Nanobody design against a bacterial plasmid stabilisation system protein

Target sequence: MYQIRILDEATNELSRLDKTVAKQIAKRITWLAENFDNIRPEPLSANLAGFYKLRVGDYRVVYEVFDTERCLIIHKIGHRREVYR

Starting nanobody, numbered sequentially along the chain: EVQLVESGGGLVQAGGSLRLSCAASGFTISKAAMGWYRQAPGKQRVVVASILLGVLASYSNSVKGRFTISRDNAKNTVYLQMNSLKPEDTAVYYCAKQKEFYFGNPPSTYYYWGQGTQVTVSS

Predicted structure:
Amino acid sequence: MYQIRILDEATNELSRLDKTVAKQIAKRITWLAENFDNIRPEPLSANLAGFYKLRVGDYRVVYEVFDTERCLIIHKIGHRREVYR
Amino acid sequence: EVQLVESGGGLVQAGGSLRLSCAASGFTISKAAMGWYRQAPGKQRVVVASILLGVLASYSNSVKGRFTISRDNAKNTVYLQMNSLKPEDTAVYYCAKQKEFYFGNPPSTYYYWGQGTQVTVSS
């Protein structure tokens, strides 16, 4: 199981979402940490090279992976149209 | 001024239950990353459970399935329900306000600690 670290920006973004959506995203983040060894993470490109995305409906979780520390760092949470800005 | 006051500790037989409370003042817990930590005699303080926004909770492997972290935003209070207690759970338990949500043994970047509450589990 990977450790989770959620940065302040992502925490603020999650807190502003509808409660139902926030719960769905939290469950998916937990799933990601529990299953990371068995999944193929979806990388981002260009100005976000080095980051990965987790899809939750119309929302995205942008994260960074530190395999040695077995840690996922959640950087941003937002709607797919806005999160990559 | 930020204060955290833990309560609810005590002596309990193995297999028993306790509920710890952490009353917070000087800030609102609703958006804060909060955690419970414990320090056994002669050991380092380690994470037990963390909670963020009431929707994300993490537990150390040694307590998963037995302990539940929760909170009541109206009372500005965080709880730790401890079930199926074992002698190895004996420790001083601390409530903390964290800078960021953490699960694991984070560096000493915590903002504030409480005074702690002793939990002693007899065999």

All structures and binding outcomes here are computed, not measured.

1. The first candidate combines p.Lys31Arg in the binder's CDR1 with p.Leu53Gly in CDR2. The starting design has no reliable placement on the target, so neither old residue has assignable contacts. The predicted effect on binding is negative. The candidate's placement is also uncertain, leaving the cause open.

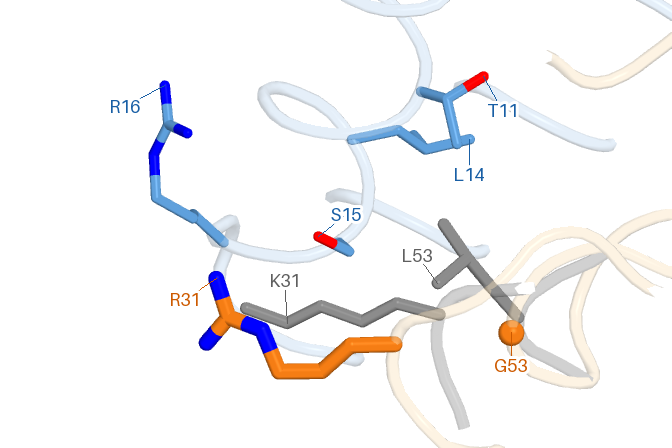
Close-up of p.Lys31Arg and p.Leu53Gly, with old side chains gray, new ones orange, and target Thr11, Leu14, Ser15 and Arg16 blue. Only one of the repeated predictions is pictured each time, with dashes for its possible hydrogen bonds; the discussion ignores those that don't recur across predictions.

2. In CDR3, p.Phe103Ser and p.Gly104Gln replace an aromatic residue and a flexible glycine, both without known partners. With these, the binder likely ranks below the starting design. Losing hydrophobic surface or backbone freedom could matter, but no dependable pose supports either idea.

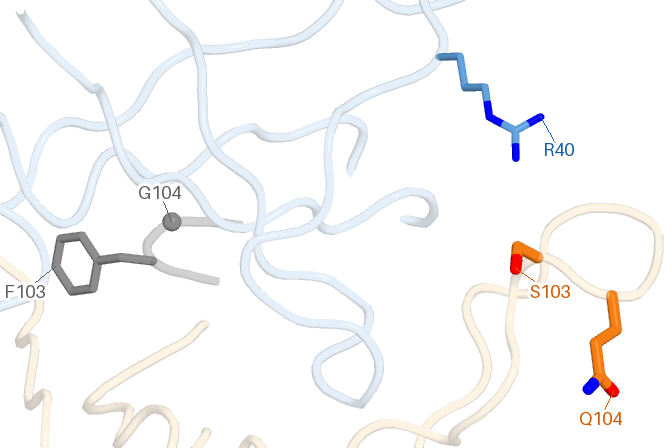
The p.Phe103Ser and p.Gly104Gln replacements with target Arg40, the old binder overlaid on the new pose.

3. Next, p.Val55Phe and p.Leu56Met put a bulkier and a more flexible hydrophobic side chain into CDR2. Modelling against the target places the pair below the starting design. The complex remains too uncertain to say why.

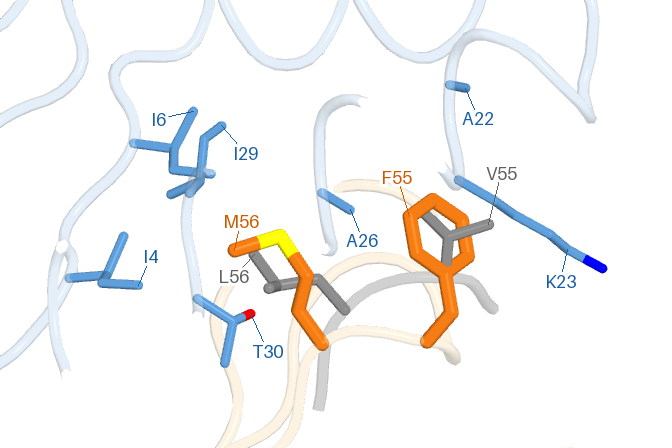
The p.Val55Phe and p.Leu56Met replacements with target residues including Ala22, Lys23, Ala26 and Thr30.

4. Together, p.Tyr102Gln and p.Phe103Tyr make two aromatic CDR3 positions more polar. Modelled with the target, this variant seems a weaker binder than the starting design. The loop may prefer its hydrophobic character, though there are no trustworthy contacts to check.

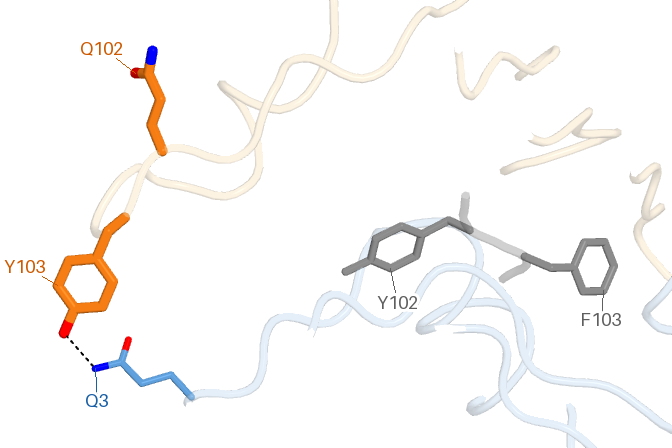
The p.Tyr102Gln and p.Phe103Tyr replacements with target Gln3, the old binder overlaid on the new pose.

5. Alone, p.Phe103Leu trades the ring for a branched hydrophobic side chain. The predicted effect is neutral, so the starting design stays. The ring appears dispensable, although the binding position is still unresolved.

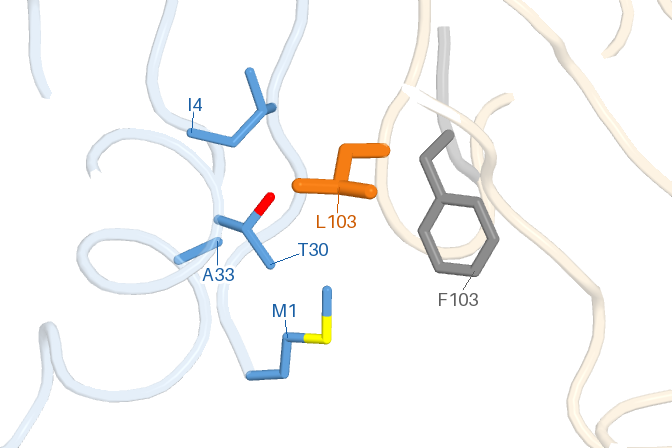
The p.Phe103Leu replacement with target Met1, Ile4, Thr30 and Ala33.

6. Nearby in CDR3, p.Glu100Arg reverses a charge and p.Phe101Gln removes a ring. With both, the binder is expected to rank below the starting design. Neither version docks convincingly, and either replacement could be responsible.

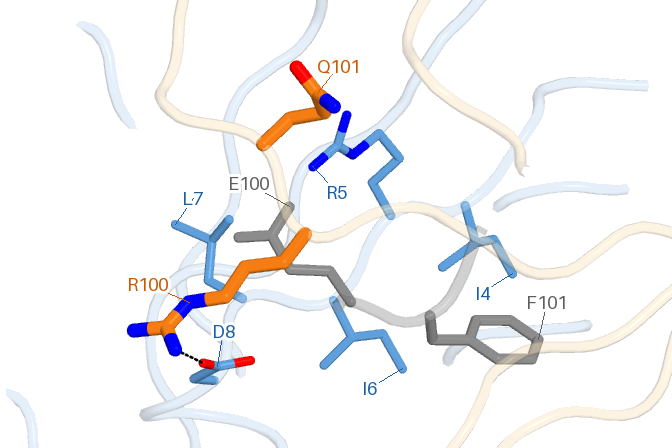
The p.Glu100Arg and p.Phe101Gln replacements with target Ile4 through Asp8.

7. The pair p.Lys99Arg and p.Glu100Ile keeps a positive charge and removes a negative one. The prediction places it below the starting design, again without a reliable pose. Both candidates lacking the acid at binder position 100 fare worse, which hints that it helps, but neither isolates it.

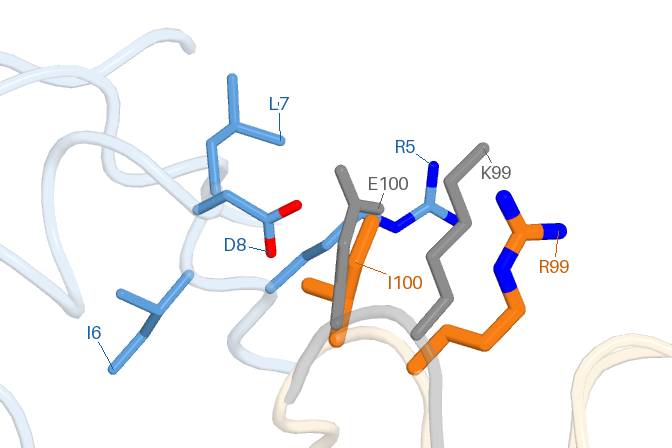
The p.Lys99Arg and p.Glu100Ile replacements with target Arg5 through Asp8.

8. Here p.Glu100Asp shortens the acid and p.Tyr102Trp enlarges a ring, at positions with no established contacts. The modelled variant seems a stronger binder and becomes the best design so far. It has a credible pose: binder Asp100 forms a salt bridge with target Arg5, despite lying near the like-charged target Asp8, and binder Trp102 rests against target Arg5 and Cys71. An arginine suits both an acid and a neighbouring ring, which may explain the pair's gain.

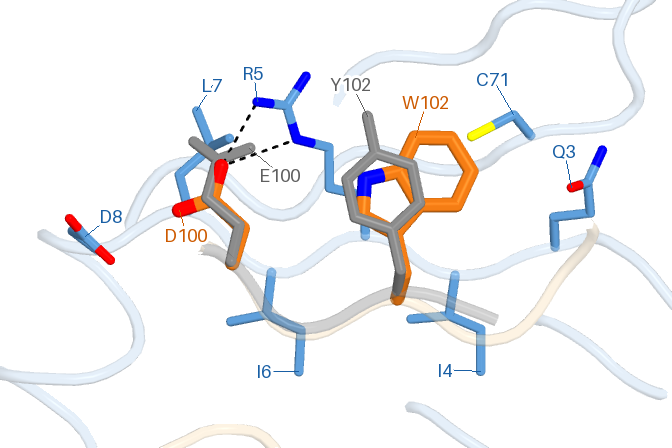
The p.Glu100Asp and p.Tyr102Trp replacements with target Gln3 through Asp8 and Cys71.

9. This candidate brings together p.Ala33Thr in CDR1, p.Gly54Asp in CDR2 and p.Phe103Leu in CDR3. Binder Ala33 and Gly54 have no consistent partners, while Phe103 touches target Met1 and shares a backbone hydrogen bond with target Ile4. The predicted effect is positive, and all three carry forward. Thr33 grazes target Thr11, Asp54 forms a salt bridge with target Lys19, and Leu103 keeps the backbone bond while contacting target Met1, Ile4 and Thr30. The charge pair and broader packing are plausible contributors, though the leucine alone is neutral in the starting design.

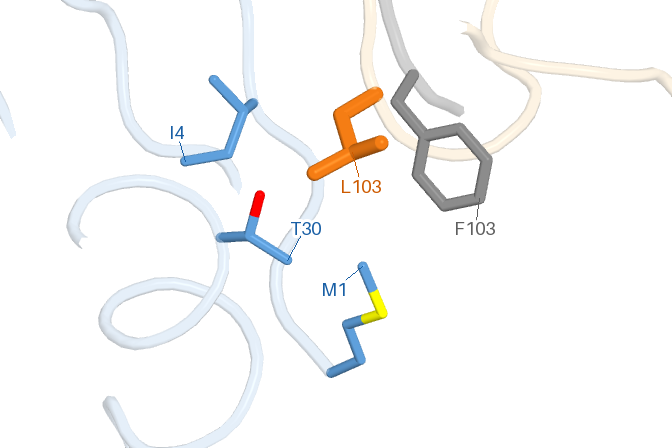
The p.Phe103Leu replacement with target Met1, Ile4 and Thr30.

10. In CDR2, p.Ser58Tyr replaces a small residue that makes no lasting target contact. With it, the binder is predicted to rank far above the best design so far, and it is kept. Tyr58 makes no lasting contact either, although a backbone hydrogen bond appears between binder Asn105 and target Gln3. An indirect effect on loop shape is possible, but the contacts do not explain so large a gain.

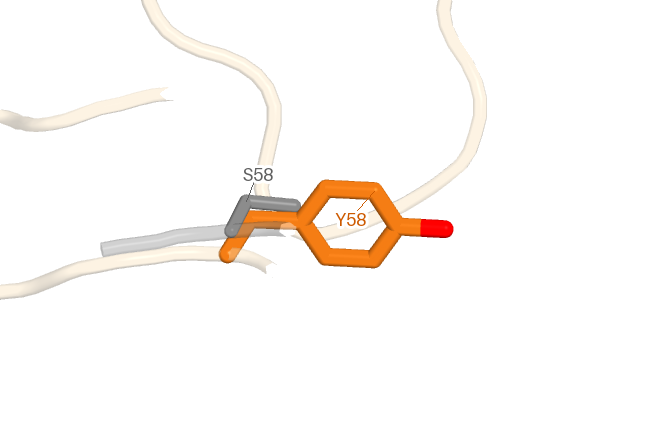
The p.Ser58Tyr replacement, with no target residue near enough to draw.

11. With p.Trp102Tyr, the original tyrosine replaces the tryptophan lying against target Arg5. Modelling places this level with the best design so far, so it is not adopted. Tyr102 keeps the packing and hydrogen bonds to that arginine. Binder Lys99 gains contact with target Asp8, and binder Asp100 with target Ile6, but Asp100 also nears the charge of target Asp8. Repulsion and the smaller ring may offset the gains.

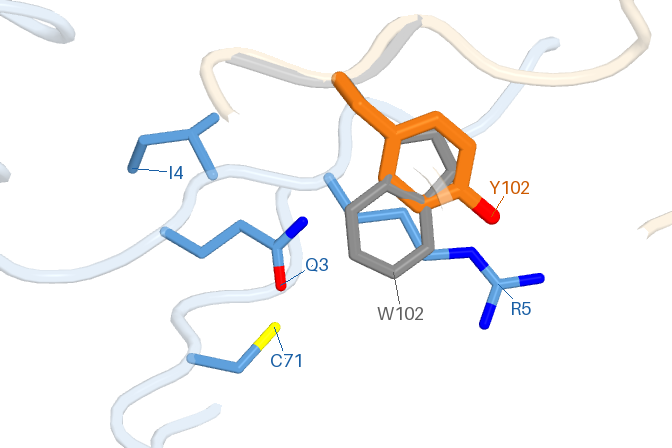
The p.Trp102Tyr replacement with target Gln3, Ile4, Arg5 and Cys71.

12. Now p.Trp102Tyr, beside target Arg5, comes with p.Pro106Arg, at a CDR3 proline with no regular target partner. The modelled variant seems a far weaker binder than the best design so far. Tyr102 behaves as before, Arg106 leans on target Gln3, and binder Asn105 loses its bond to that glutamine. Since the tyrosine alone is neutral, the replacement at 106 is the likely cause, perhaps because proline's restricted backbone holds the loop in shape.

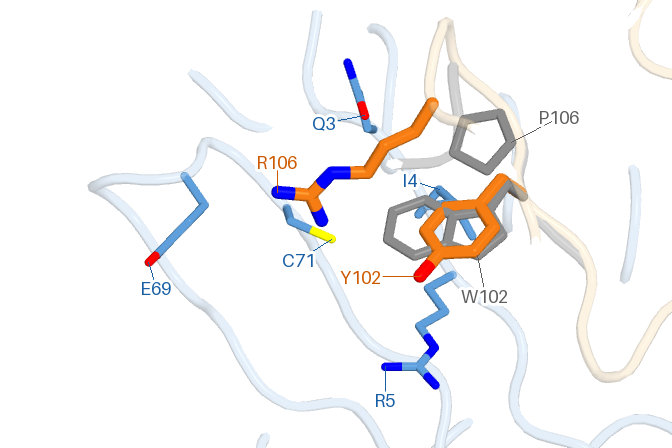
The p.Trp102Tyr and p.Pro106Arg replacements with target Gln3, Ile4, Arg5, Glu69 and Cys71.

13. The pair p.Asn105Glu and p.Pro106Met changes the residue bonded to target Gln3 and the same proline. The predicted effect is negative. Glu105 only brushes target Gln3, while Met106 settles against it and binder Trp102 gains target Cys71. However, binder Leu52 loses target Leu14, and binder Asp100 loses both target Leu7 and its hydrogen bond to the backbone of target Asp8. These scattered losses suggest a shift in how the binder sits.

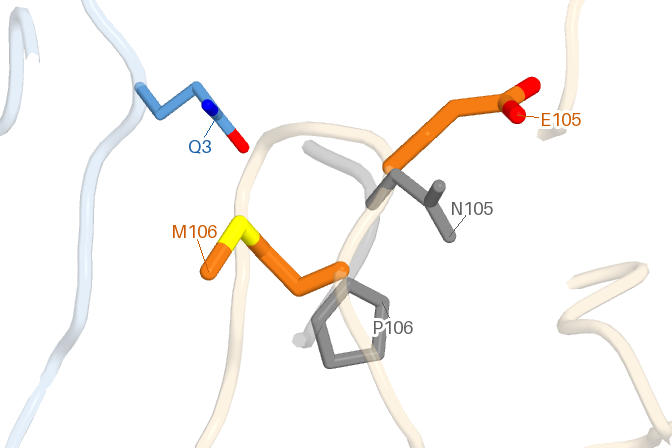
The p.Asn105Glu and p.Pro106Met replacements with target Gln3.

14. This time p.Pro106Met accompanies p.Lys31Arg, whose lysine lightly touches target Thr11, Asn12 and Ser15. With these, the binder is expected to rank below the best design so far. Arg31 keeps the faint contacts, Met106 meets target Gln3, and binder Asp100 again loses its hold on target Leu7 and the Asp8 backbone. The recurring pattern points towards the proline replacement, without isolating it.

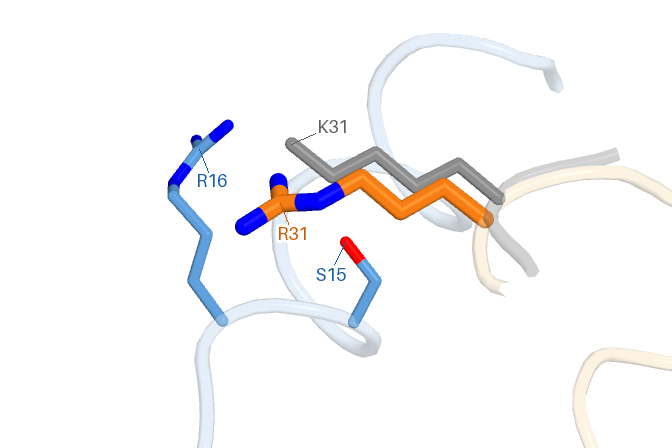
The p.Lys31Arg replacement with target Ser15 and Arg16.

15. Three replacements come together: p.Val55Glu, p.Asp100Tyr and p.Gly104Ser. Binder Val55 sits against target Ala22, Lys23 and Ala26; Asp100 engages target Arg5, Leu7 and the Asp8 backbone; and Gly104 skims target Gln3. The prediction places this candidate far below the best design so far, and it no longer has a reliable pose. Putting a charge against a largely nonpolar helix patch and removing a salt bridge could both be costly, but their shares cannot be separated.

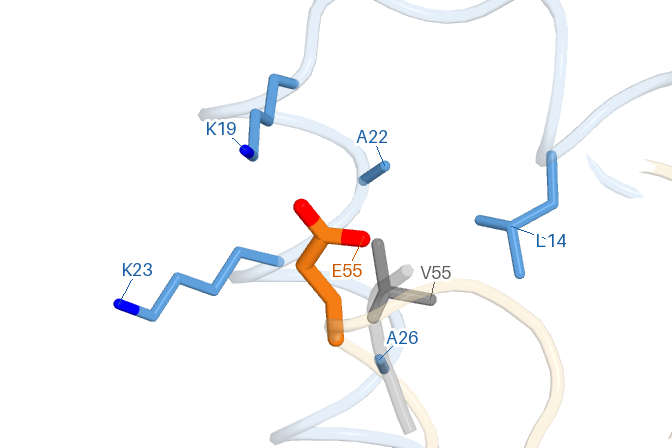
The p.Val55Glu replacement with target Leu14, Lys19, Ala22, Lys23 and Ala26.

16. Next, p.Ile29Phe in CDR1 joins p.Trp102Tyr. Binder Ile29 has no persistent target contact, and Trp102 lies against target Arg5. The modelled variant seems a stronger binder, and both replacements carry forward. Tyr102 hydrogen bonds to target Arg5, binder Leu56 reaches target Ala26, and binder Lys99 forms a salt bridge with target Asp8. Binder Asn105 loses its bond to target Gln3, so that bond appears dispensable. Phe29 has no persistent contact either, but given the tyrosine's neutral result alone, it may help indirectly by adjusting the loops.

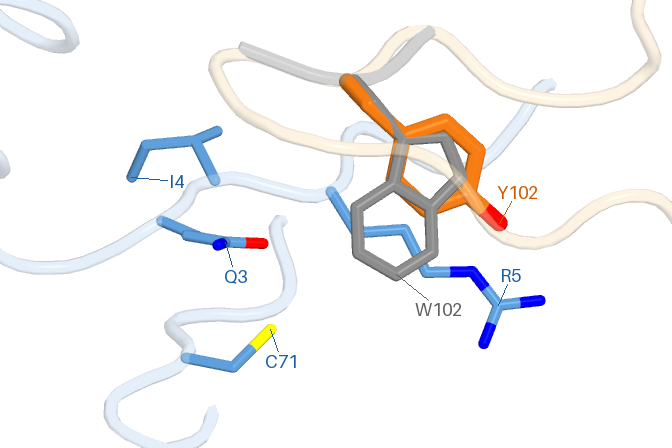
The p.Trp102Tyr replacement with target Gln3, Ile4, Arg5 and Cys71.

17. Here p.Lys31Arg is paired with p.Ala57Thr in CDR2. The lysine grazes target Thr11, Asn12 and Ser15, while the alanine has no stable partner. The predicted effect is negative. Thr57 gains no contact, and Arg31 approaches the like-charged target Arg16. Binder Leu52 and Leu56 lose target Leu14 and Ala26 respectively, and the salt bridge from binder Lys99 disappears. Repulsion, a disturbed CDR2 or both could be responsible.

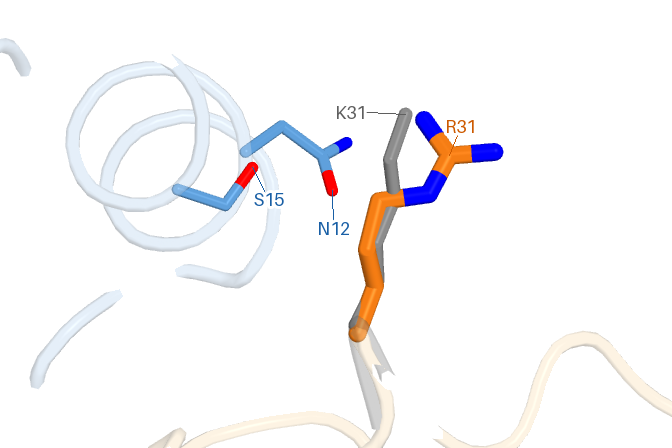
The p.Lys31Arg replacement with target Asn12 and Ser15.

18. The same p.Lys31Arg now comes with p.Asn105Glu, whose asparagine only brushes target Gln3. With these, the binder is predicted to rank alongside the best design so far, which stays. Both new residues keep the light contacts of the old ones. This suggests that they are tolerable at the interface edge, and that their earlier losses depend on the accompanying replacements.

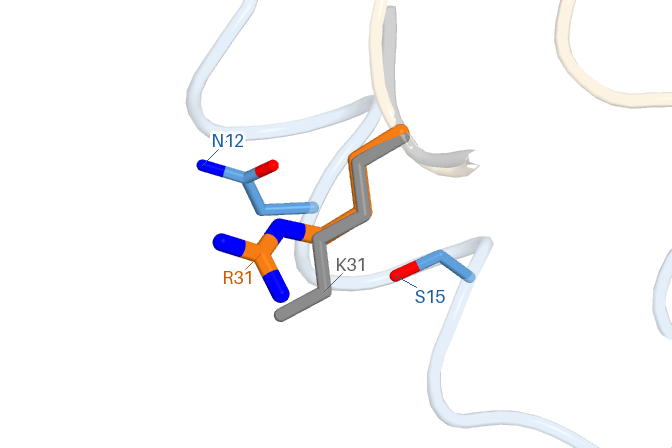
The p.Lys31Arg replacement with target Asn12 and Ser15.

The best design overall is candidate 16: EVQLVESGGGLVQAGGSLRLSCAASGFTFSKATMGWYRQAPGKQRVVVASILLDVLAYYSNSVKGRFTISRDNAKNTVYLQMNSLKPEDTAVYYCAKQKDFYLGNPPSTYYYWGQGTQVTVSS

It carries p.Ile29Phe, p.Ala33Thr, p.Gly54Asp, p.Ser58Tyr, p.Glu100Asp and p.Phe103Leu, with position 102 back to tyrosine. It is predicted to bind far better than the start, through a confidently modelled interface.

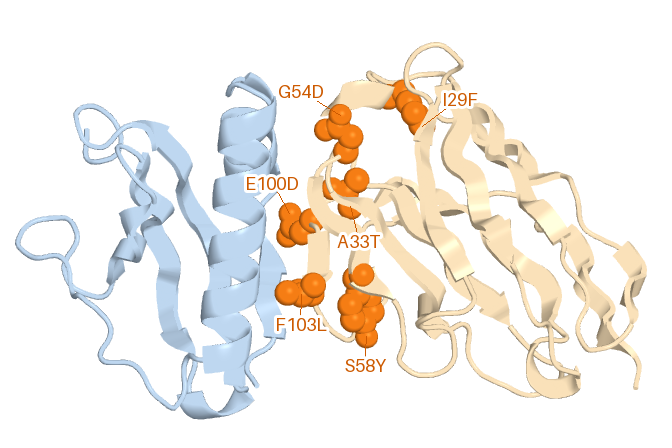
The whole final complex, with the target pale blue, the binder pale orange and side chains that differ from the start as orange spheres.

The predictions favor a binder that engages both a strand and the helices of this target. In CDR3, Phe101 and Leu103 make backbone hydrogen bonds and hydrophobic contacts with target Ile6 and Ile4 respectively. Target Arg5 suits a short acid at binder position 100 and either tyrosine or tryptophan at 102, while binder Lys99 complements target Asp8.

On the helices, the models favor aliphatic CDR2 side chains: Leu52 and Leu53 against target Thr11 and Leu14, and Val55 and Leu56 around target Ala26. Between them, binder Asp54 pairs with target Lys19. Binder Tyr58, and probably Phe29 and Pro106, are worth keeping despite lacking direct contacts.

The predictions disfavor removing the acid at binder position 100, replacing Pro106, putting a charge or large ring at 55, and cutting Leu53 to glycine, although each of these warnings comes from candidates with several replacements.